The starting design was an antibody Fv with no settled position on its target, an AlpA family transcriptional regulator from Pseudomonadota. Every structure and outcome here was computed, so each verdict reflects a predicted interface and not an experiment.

Target sequence: MHSAVYLSDTAIAQRFQVSRATVWRWTRSVAFPKPIKLSVGCTRWRLADIEAWEQTRNTPGRRR

Starting design: VH: EVKLDETGGGLVQPGRPMKLSCVASGFDFEDYLMNWVRQSPEKGLEWVAQINTEDDDSETYYSDSVKGRFTISRDDSKSSVYLQMNNLRVEDMGIYYCTGTQFIDGYWGQGTSVTVSS VL: DVVMTQTPLSLPVSLGDQASISCRSSQSLLLSDGNTNLRWYLQKPGQSPKVLIYKVSNRASGVPDRFSGSGSGTDFTLKISRVEAEDLGVYFCSQSRNNRITFGGGTKLEIK

The predicted pose of the binder on its target:
């Protein structure tokens, strides 16, 4: 029961221990999940997408 | 392949300054928040300072024990982070590590020793 | 600031024993996204610390499966199911949030 959780750029930065600028730089890459626009001025990432991306980073030998 | 190489430690008298350097290779240094962490027998591991990425204004954060005396800086073109330590005290002595930790990664250098003694 | 308290300070074991190390925080480490940035490190004599566990329970690359982490909120545990000689050293927990890091005081795992 977690498909409705959305994360801001600040929440992602805290989660991964990076800057917000890095979150946006990652978002421009092919591998990092793309955000969705929930409303005007409200851009968020689905937690489930972030968790899936984390799993690809946790698997030894997998390219990220 | 990942390497963090601290230099600049040594013997220093109380009240004097010292500057530490750390050169990184083998990872995308510009994406990392960089830290200095020190270790002594009395206090164990103690976080000292953190610096944000250059594209996020290189914002700095300090432990209360060093604020006002120490300055962390970075130069991403040299893949380097620095710690300027002013007005050193005996309680500042220890092994100083630079670290880059994010998500899965936990990169630590070998450390450089700082001895504060008269 | 979040204070991290480890017990025991020294843990003598025989090879092959199970070992259990506790880390407690002065505040809950649970973030609103369900994440907890708690790590475990091992420092062998003469070496820098190396990460064993991140996010409470995830083993770092190359870490044997005899290491496991668990816990939530304020109480966290590292277990070693069968201690080997290469496991000896000092174990540290750490937390990080809001651009600050704090470490536990360490637990020395040694042969009795």
């Amino acid at each position: 029961m977690h498909s409705a959780v959305y994360l801001s750029d600040t929440a992602i930065a805290q989660r991964f221990q990076v800057s917000r600028a890095t979150v946006w730089r990652w978002t421009r890459s092919v591998a990092f999940p793309k955000p969705i626009k929930l409303s005007v001025g409200c851009t968020r990432w689905r937690l489930a997408d972030i968790e899936a991306w984390e799993q690809t980073r946790n698997t030894p030998g997998r390219r990220r | 392949e990942v390497k963090l190489d601290e230099t600049g430690g040594g013997l220093v008298q109380p009240g004097r300054p010292m500057k530490l350097s750390c050169v990184a290779s083998g990872f995308d240094f510009e994406d990392y928040l960089m830290n200095w962490v020190r270790q002594s027998p009395e206090k164990g591991l103690e976080w000292v300072a953190q610096i944000n990425t250059e594209d996020d204004d290189s914002e700095t954060y300090y432990s209360d024990s060093v604020k006002g005396r120490f300055t962390i800086s970075r130069d991403d073109s040299k893949s380097s982070v620095y710690l300027q330590m002013n007005n050193l005290r005996v309680e500042d002595m220890g092994i100083y590590y630079c670290t880059g930790t994010q998500f899965i990664d936990g990169y630590w250098g070998q450390g450089t020793s700082v001895t504060v003694s008269s | 600031d979040v204070v991290m308290t480890q017990t025991p300070l020294s843990l003598p074991v025989s090879l092959g024993d199970q070992a259990s190390i506790s880390c407690r925080s002065s505040q809950s480490l649970l973030l609103s996204d369900g994440n907890t940035n708690l790590r475990w490190y091992l420092q062998k004599p003469g070496q820098s610390p190396k990460v064993l566990i991140y996010k409470v329970s995830n083993r770092a690359s190359g870490v044997p499966d005899r290491f496991s982490g668990s816990g939530s909120g304020t109480d966290f545990t590292l277990k070693i199911s069968r201690v080997e000689a290469e496991d000896l050293g000092v174990y540290f927990c750490s937390q990080s949030r809001n651009n600050r890091i704090t470490f536990g005081g360490g637990t020395k795992l040694e042969i009795k």

Binder residues carry a VH or VL prefix, and the rest belong to the target. Numbering runs sequentially along each chain. Each mutant was built on and compared with the baseline, the best design up to that point.

## Mutant 1: VH 52 and VL 37

VH Asn52 to Asp in CDR-H2, with VL Asn37 to Arg in CDR-L1, was expected to reduce affinity. Both substitutions put a charge in place of a neutral amide, but neither design docked reliably, so contacts could not explain the result.

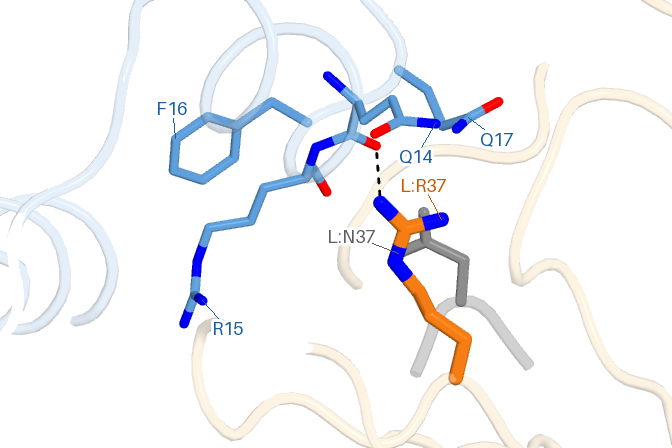
VL Asn37 to Arg beside target Gln14 through Gln17, with the old side chain gray, the new one orange and the target residues blue. Here and below, any dashes link polar atoms that lie close in one sampled model; the text counts only contacts that most of the models share.

## Mutant 2: VH 56

Changing VH Asp56 to Leu lowered predicted affinity. CDR-H2 traded an acid for a hydrophobic side chain, and the binder's placement stayed uncertain.

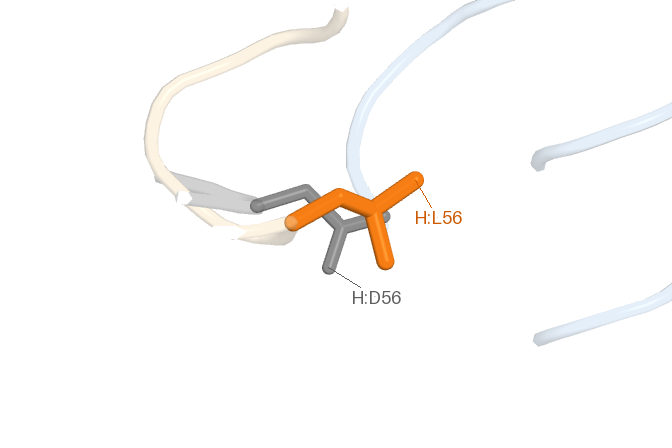
VH Asp56 to Leu, with the old binder overlaid on the new pose and no target residue near enough to draw.

## Mutant 3: VH 55 and 103

VH Asp55 to Phe in CDR-H2 and VH Phe103 to Leu in CDR-H3 were together expected to reduce affinity. One loop gained an aromatic ring and the other lost one, with no trustworthy pose to show which mattered.

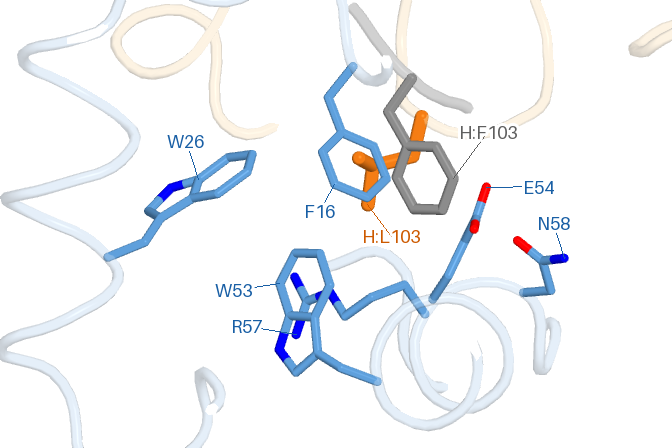
VH Phe103 to Leu near target Phe16, Trp26, Trp53 and Arg57.

## Mutant 4: VH 31 and 103, VL 58

Reduced affinity was also predicted for VH Asp31 to Tyr, VH Phe103 to Val and VL Asn58 to Leu. These changes to CDR-H1, CDR-H3 and CDR-L2 left the docking unresolved, and the starting design remained the baseline.

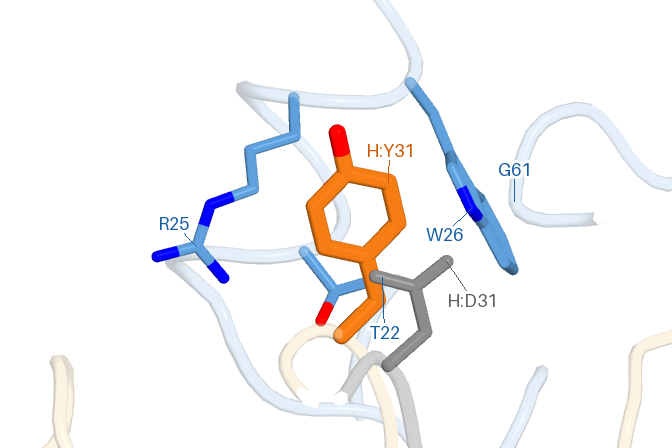
VH Asp31 to Tyr near target Thr22, Arg25, Trp26 and Gly61.

## Mutant 5: VH 33 and 52

VH Leu33 to Phe in CDR-H1, paired with VH Asn52 to Glu in CDR-H2, was expected to enhance affinity, and both were kept. A credible pose emerged, with VH Phe33 lying against the target loop of Gln17, Val18 and Ser19. VH Glu52 made no lasting contact. The broad ring may have given that loop a better surface to rest on, although the pair's effects could not be separated.

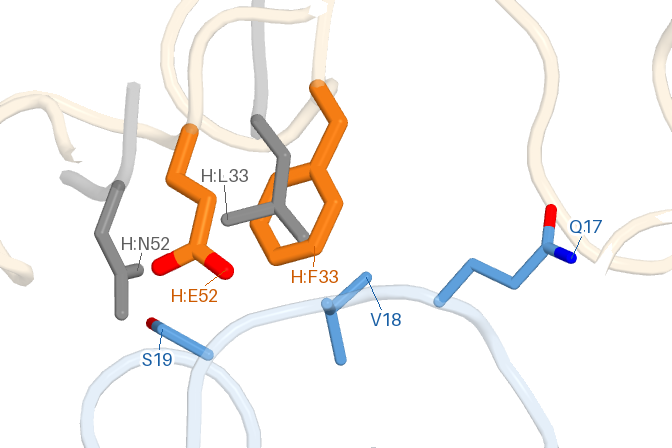
VH Leu33 to Phe and VH Asn52 to Glu, with target Gln17, Val18 and Ser19.

## Mutant 6: VH 33 and 104, VL 30

Predicted affinity fell with VH Phe33 to Leu, VH Ile104 to Arg and VL Leu30 to Asp. The leucine still reached the same loop. In CDR-H3, VH Arg104 replaced packing against Arg57 with hydrogen bonds to the backbone of Arg57 and Asn58, while VL 30 in CDR-L1 had no stable partner either way.

The binder also shifted. It gained contacts with Gln14, Phe16 and Ala21, but lost the hydrogen bonds from VH Asp31 to Trp26 and from VH Asp55 to Ser19 and Thr22. Those losses may have outweighed the gains.

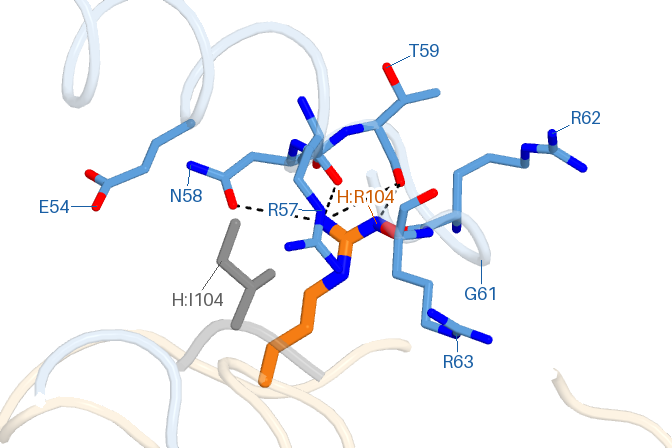
VH Ile104 to Arg among target residues including Glu54, Arg57, Asn58 and Arg62.

## Mutant 7: VL 61

On its own, VL Ser61 to Tyr in CDR-L2 was expected to enhance affinity, and it joined the baseline. Serine had only grazed Asn58 and Pro60, whereas tyrosine rested against Thr59 and Pro60 in the target's tail. Aromatic rings pair well with proline, which probably helped. The backbone of VH Gly26 also gained a hydrogen bond to Arg63.

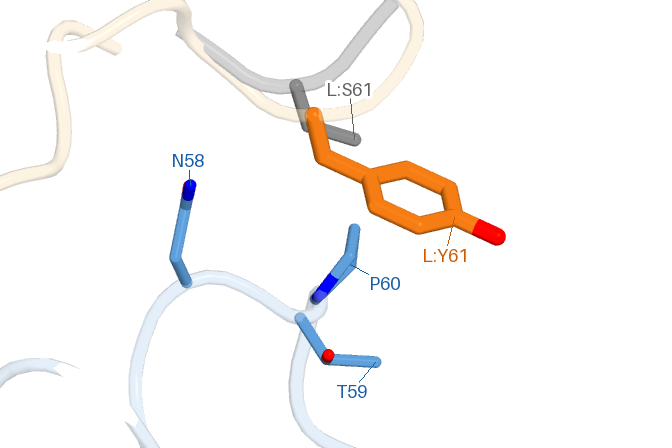
VL Ser61 to Tyr beside target Asn58, Thr59 and Pro60.

## Mutant 8: VH 30 and 33, VL 30

VH Glu30 to Ser, VH Phe33 to Leu and VL Leu30 to Val were expected to reduce affinity sharply. No reliable pose remained. VH Glu30 had only brushed Arg25 and VL Leu30 had no consistent contact, so losing the ring against Gln17 through Ser19 was a plausible but unproven cause.

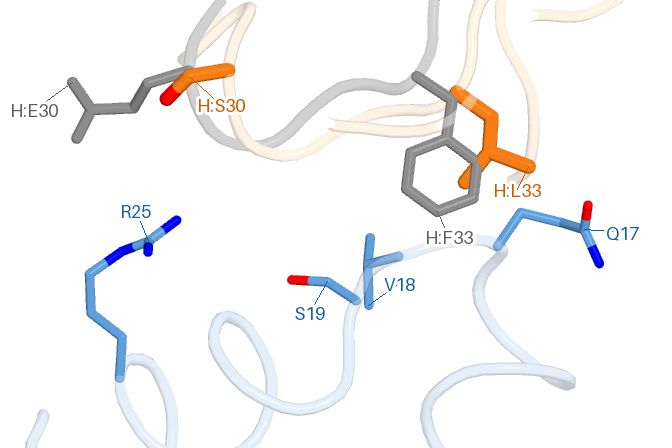
VH Phe33 to Leu and VH Glu30 to Ser, with target Gln17, Val18, Ser19 and Arg25.

## Mutant 9: VH 33, 55 and 104

A large drop in predicted affinity followed VH Phe33 to Leu, VH Asp55 to Glu and VH Ile104 to Thr. The docking became uncertain. VH Asp55 had hydrogen bonded to Ser19 and Thr22, touched Ala21 and formed a salt bridge with Arg25. Glutamate keeps the charge, but its extra carbon could misalign such a network. The other substitutions shrank side chains that had lain against Gln17 through Ser19 and against Arg57 and Asn58, so all three were suspects.

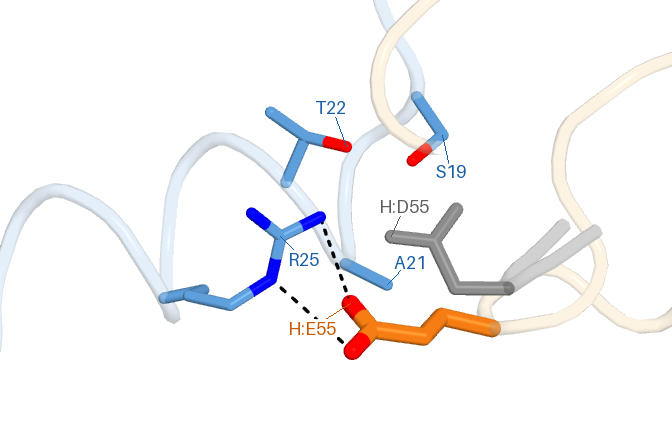
VH Asp55 to Glu beside target Ser19, Ala21, Thr22 and Arg25.

## Mutant 10: VH 31 and VL 61

Combining VH Asp31 to Trp with VL Tyr61 to Phe was expected to reduce affinity greatly. The binder no longer settled in place. VH Asp31 had touched Thr22, paired with the charge of Arg25 and hydrogen bonded to Trp26, a role poorly suited to bulky, neutral tryptophan. VL 61 lost only a hydroxyl, though that could also have contributed.

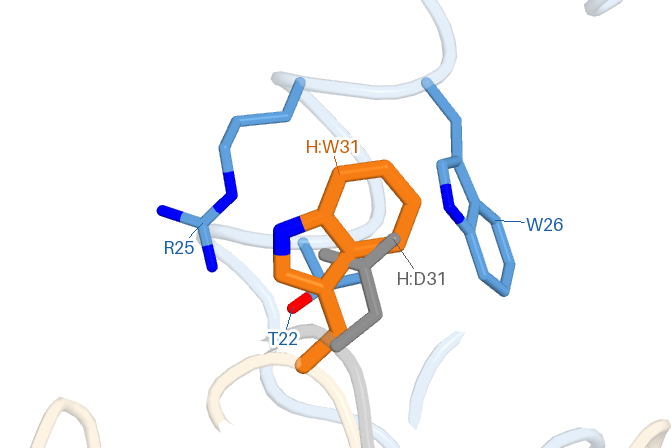
VH Asp31 to Trp beside target Thr22, Arg25 and Trp26.

## Mutant 11: VH 104 and VL 61

Affinity was expected to decline with VH Ile104 to Leu and VL Tyr61 to Gln. Leucine kept contact with Arg57 but lost Asn58, and glutamine kept Pro60 but lost Thr59. The backbone hydrogen bond from VL Arg59 to Asn58 also disappeared. Together, the new shapes seemed to cover the start of the tail less well.

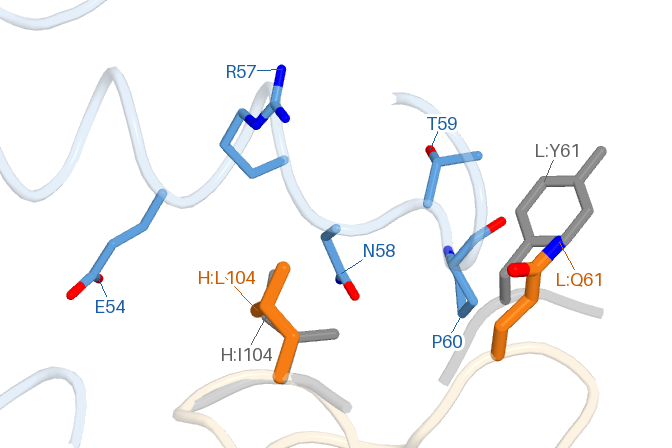
VH Ile104 to Leu and VL Tyr61 to Gln, with target Glu54 and Arg57 through Pro60.

## Mutant 12: VH 107 and VL 61

VH Tyr107 to Gln in CDR-H3 and VL Tyr61 to Asn brought a steep reduction in predicted affinity. With both rings replaced by smaller amides, there was no dependable pose. VH Tyr107 had merely skimmed Arg63, so the lost packing against Thr59 and Pro60 may have mattered more.

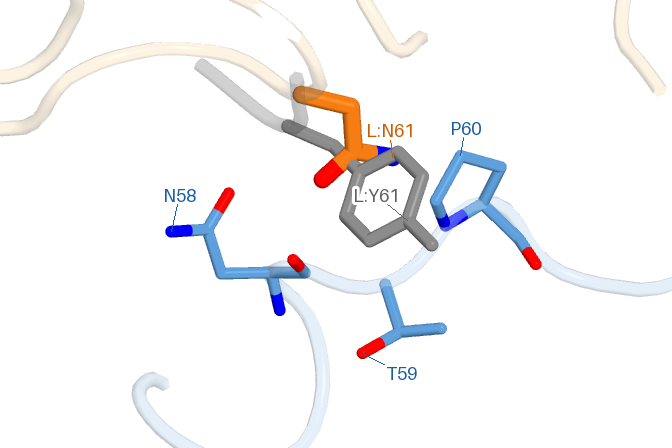
VL Tyr61 to Asn, overlaid on the earlier design's pose, with target Asn58, Thr59 and Pro60.

## Mutant 13: VL 39

The single substitution VL Arg39 to Asn in CDR-L1 was expected to reduce affinity. Arginine had hydrogen bonded to Gln17, and asparagine was probably too short to reach it. VH Gln102 also lost its packing against Val18 and Trp26, and VH Gly26 its bond to Arg63. New contacts with Thr22, Trp26 and Glu54 apparently did not compensate.

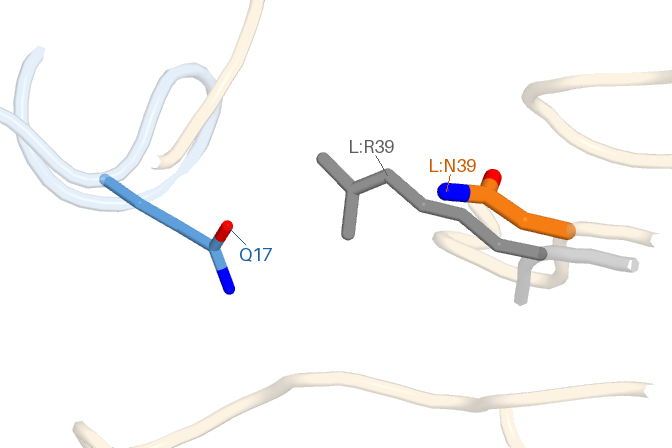
VL Arg39 to Asn with target Gln17.

## Mutant 14: VL 35 and 96

Enhanced affinity was predicted for VL Asn35 to Ser in CDR-L1 with VL Ser96 to Thr in CDR-L3, and both were carried forward. Threonine kept the hydrogen bond to Gln17 and added packing against it, plausibly through its extra methyl group. Contact between VL 35 and Arg15 faded.

Elsewhere, VH Phe103 gained a backbone-to-backbone hydrogen bond with Phe16, VL Asn37 bonded to the Gln14 backbone, and VL Asp33 met Leu7, while VH Gly26 lost its bond to Arg63. The benefit may have come from a closer fit across Gln14 through Gln17.

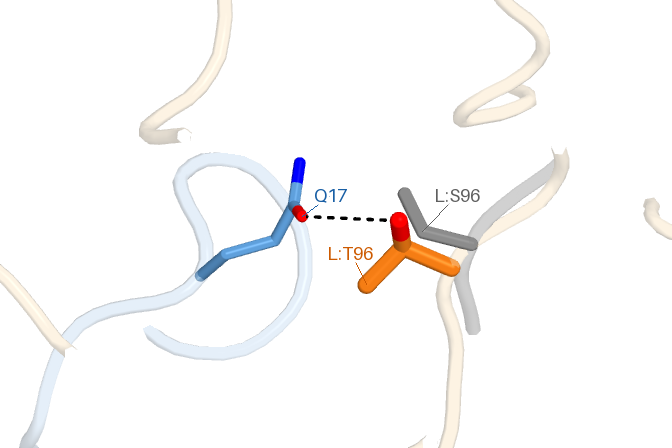
VL Ser96 to Thr with target Gln17.

## Mutant 15: VH 30 and 56, VL 60

VH Glu30 to Asp, VH Asp56 to Asn and VL Ala60 to Tyr were expected to enhance affinity, and all entered the baseline. VH 30 exchanged a glancing contact with Arg25 for a salt bridge to Arg64. VH Asn56 still lay against Ser19, and VL Tyr60 in CDR-L2 only skimmed Asn58 through Pro60.

VH Asp31 also paired with Arg64 while giving up its packing against Thr22. VH Asp55 and VH Tyr107 gained hydrogen bonds to the backbones of Thr22 and Gly61, respectively. Matching the acidic CDR-H1 to the basic tail was a reasonable explanation, though no substitution was tested alone.

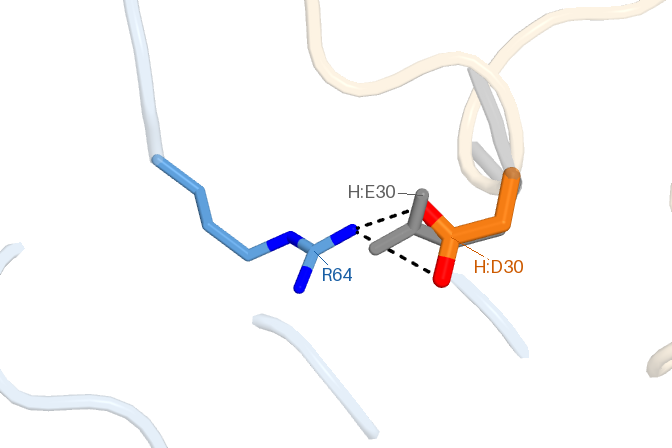
VH Glu30 to Asp with target Arg64.

## Mutant 16: VL 99

With VL Asn99 to Pro in CDR-L3, affinity was expected to fall. Neither residue consistently touched the target, so contacts offered no explanation. Proline may have constrained the loop unfavorably.

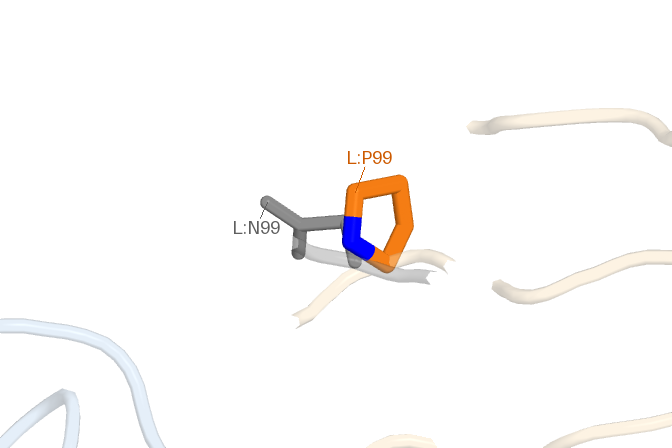
VL Asn99 to Pro, with no target residue near enough to draw.

## Mutant 17: VH 55 and 103

VH Asp55 to Tyr and VH Phe103 to Leu were expected to reduce affinity substantially. The complex lost its defined arrangement. Tyrosine removed the charge facing Arg25 and added bulk beside Ser19 and Thr22. Leucine replaced a ring that had nestled against Phe16, Trp53, Glu54 and Arg57, and may have filled that partly aromatic site less well.

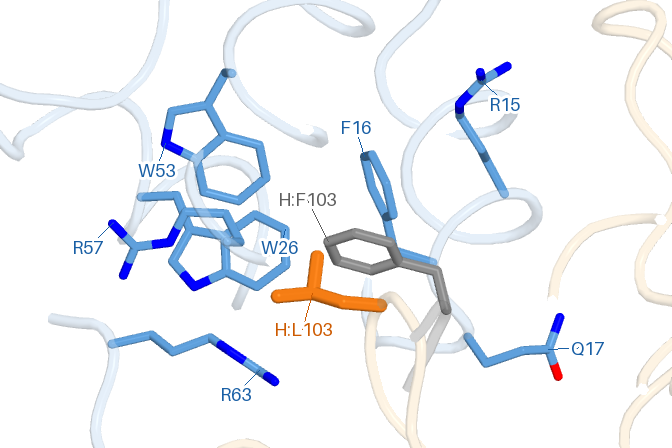
VH Phe103 to Leu among target residues including Phe16, Trp26, Trp53 and Arg57.

## Mutant 18: VH 33 and 55

Predicted affinity dropped steeply with VH Phe33 to Leu and VH Asp55 to Glu. The pose became unreliable, as in mutant 9, but this time with VH Ile104 intact. Both replaced residues had contacted Ser19, suggesting that this patch depended on shape and reach as well as on charge and hydrophobicity.

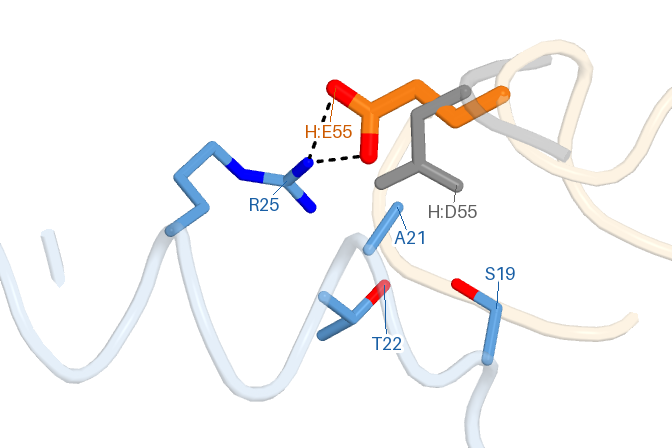
VH Asp55 to Glu with target Ser19, Ala21, Thr22 and Arg25.

## The resulting design

Mutant 15 was the best overall, with far better predicted affinity than the start and an interface modelled with moderate confidence. It carried VH Asp30, VH Phe33, VH Glu52 and VH Asn56, along with VL Ser35, VL Tyr60, VL Tyr61 and VL Thr96.

Final design: VH: EVKLDETGGGLVQPGRPMKLSCVASGFDFDDYFMNWVRQSPEKGLEWVAQIETEDNDSETYYSDSVKGRFTISRDDSKSSVYLQMNNLRVEDMGIYYCTGTQFIDGYWGQGTSVTVSS VL: DVVMTQTPLSLPVSLGDQASISCRSSQSLLLSDGSTNLRWYLQKPGQSPKVLIYKVSNRYYGVPDRFSGSGSGTDFTLKISRVEAEDLGVYFCSQTRNNRITFGGGTKLEIK

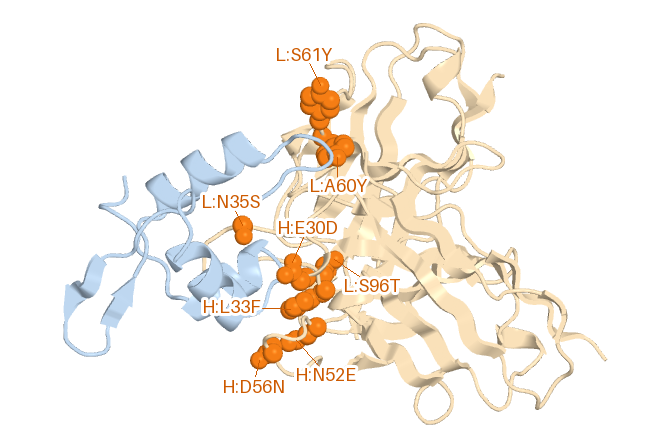
The whole final complex, with the target pale blue, the binder pale orange and the side chains that differ from the start as orange spheres.

## What this target wanted

The predictions favored short acidic side chains facing the target's arginines. VH Asp28, VH Asp30 and VH Asp105 met the tail at Arg62 through Arg64, while VH Asp31 and VH Asp55 combined salt bridges to Arg25 with nearby hydrogen bonds.

They also favored aromatic packing: VH Phe33 against Gln17 through Ser19, VH Phe103 against Phe16 and Trp53, and VL Tyr61 against Pro60, the only gain traced to a single substitution. Branched VH Ile104 covered Arg57 and Asn58. Around Gln17, the preference was for hydrogen bonding side chains such as VL Thr96 and VL Asn37. Arginine was preferred to asparagine at VL 39, although its bond to Gln17 was not among the final contacts.

Mostly on the evidence of combined substitutions, the predictions argued against bulky aromatics at VH 31 or VH 55, smaller side chains in place of the packing rings, and proline at VL 99. Even conservative swaps were best avoided around Ser19, where the favored pair was phenylalanine at VH 33 and aspartate at VH 55.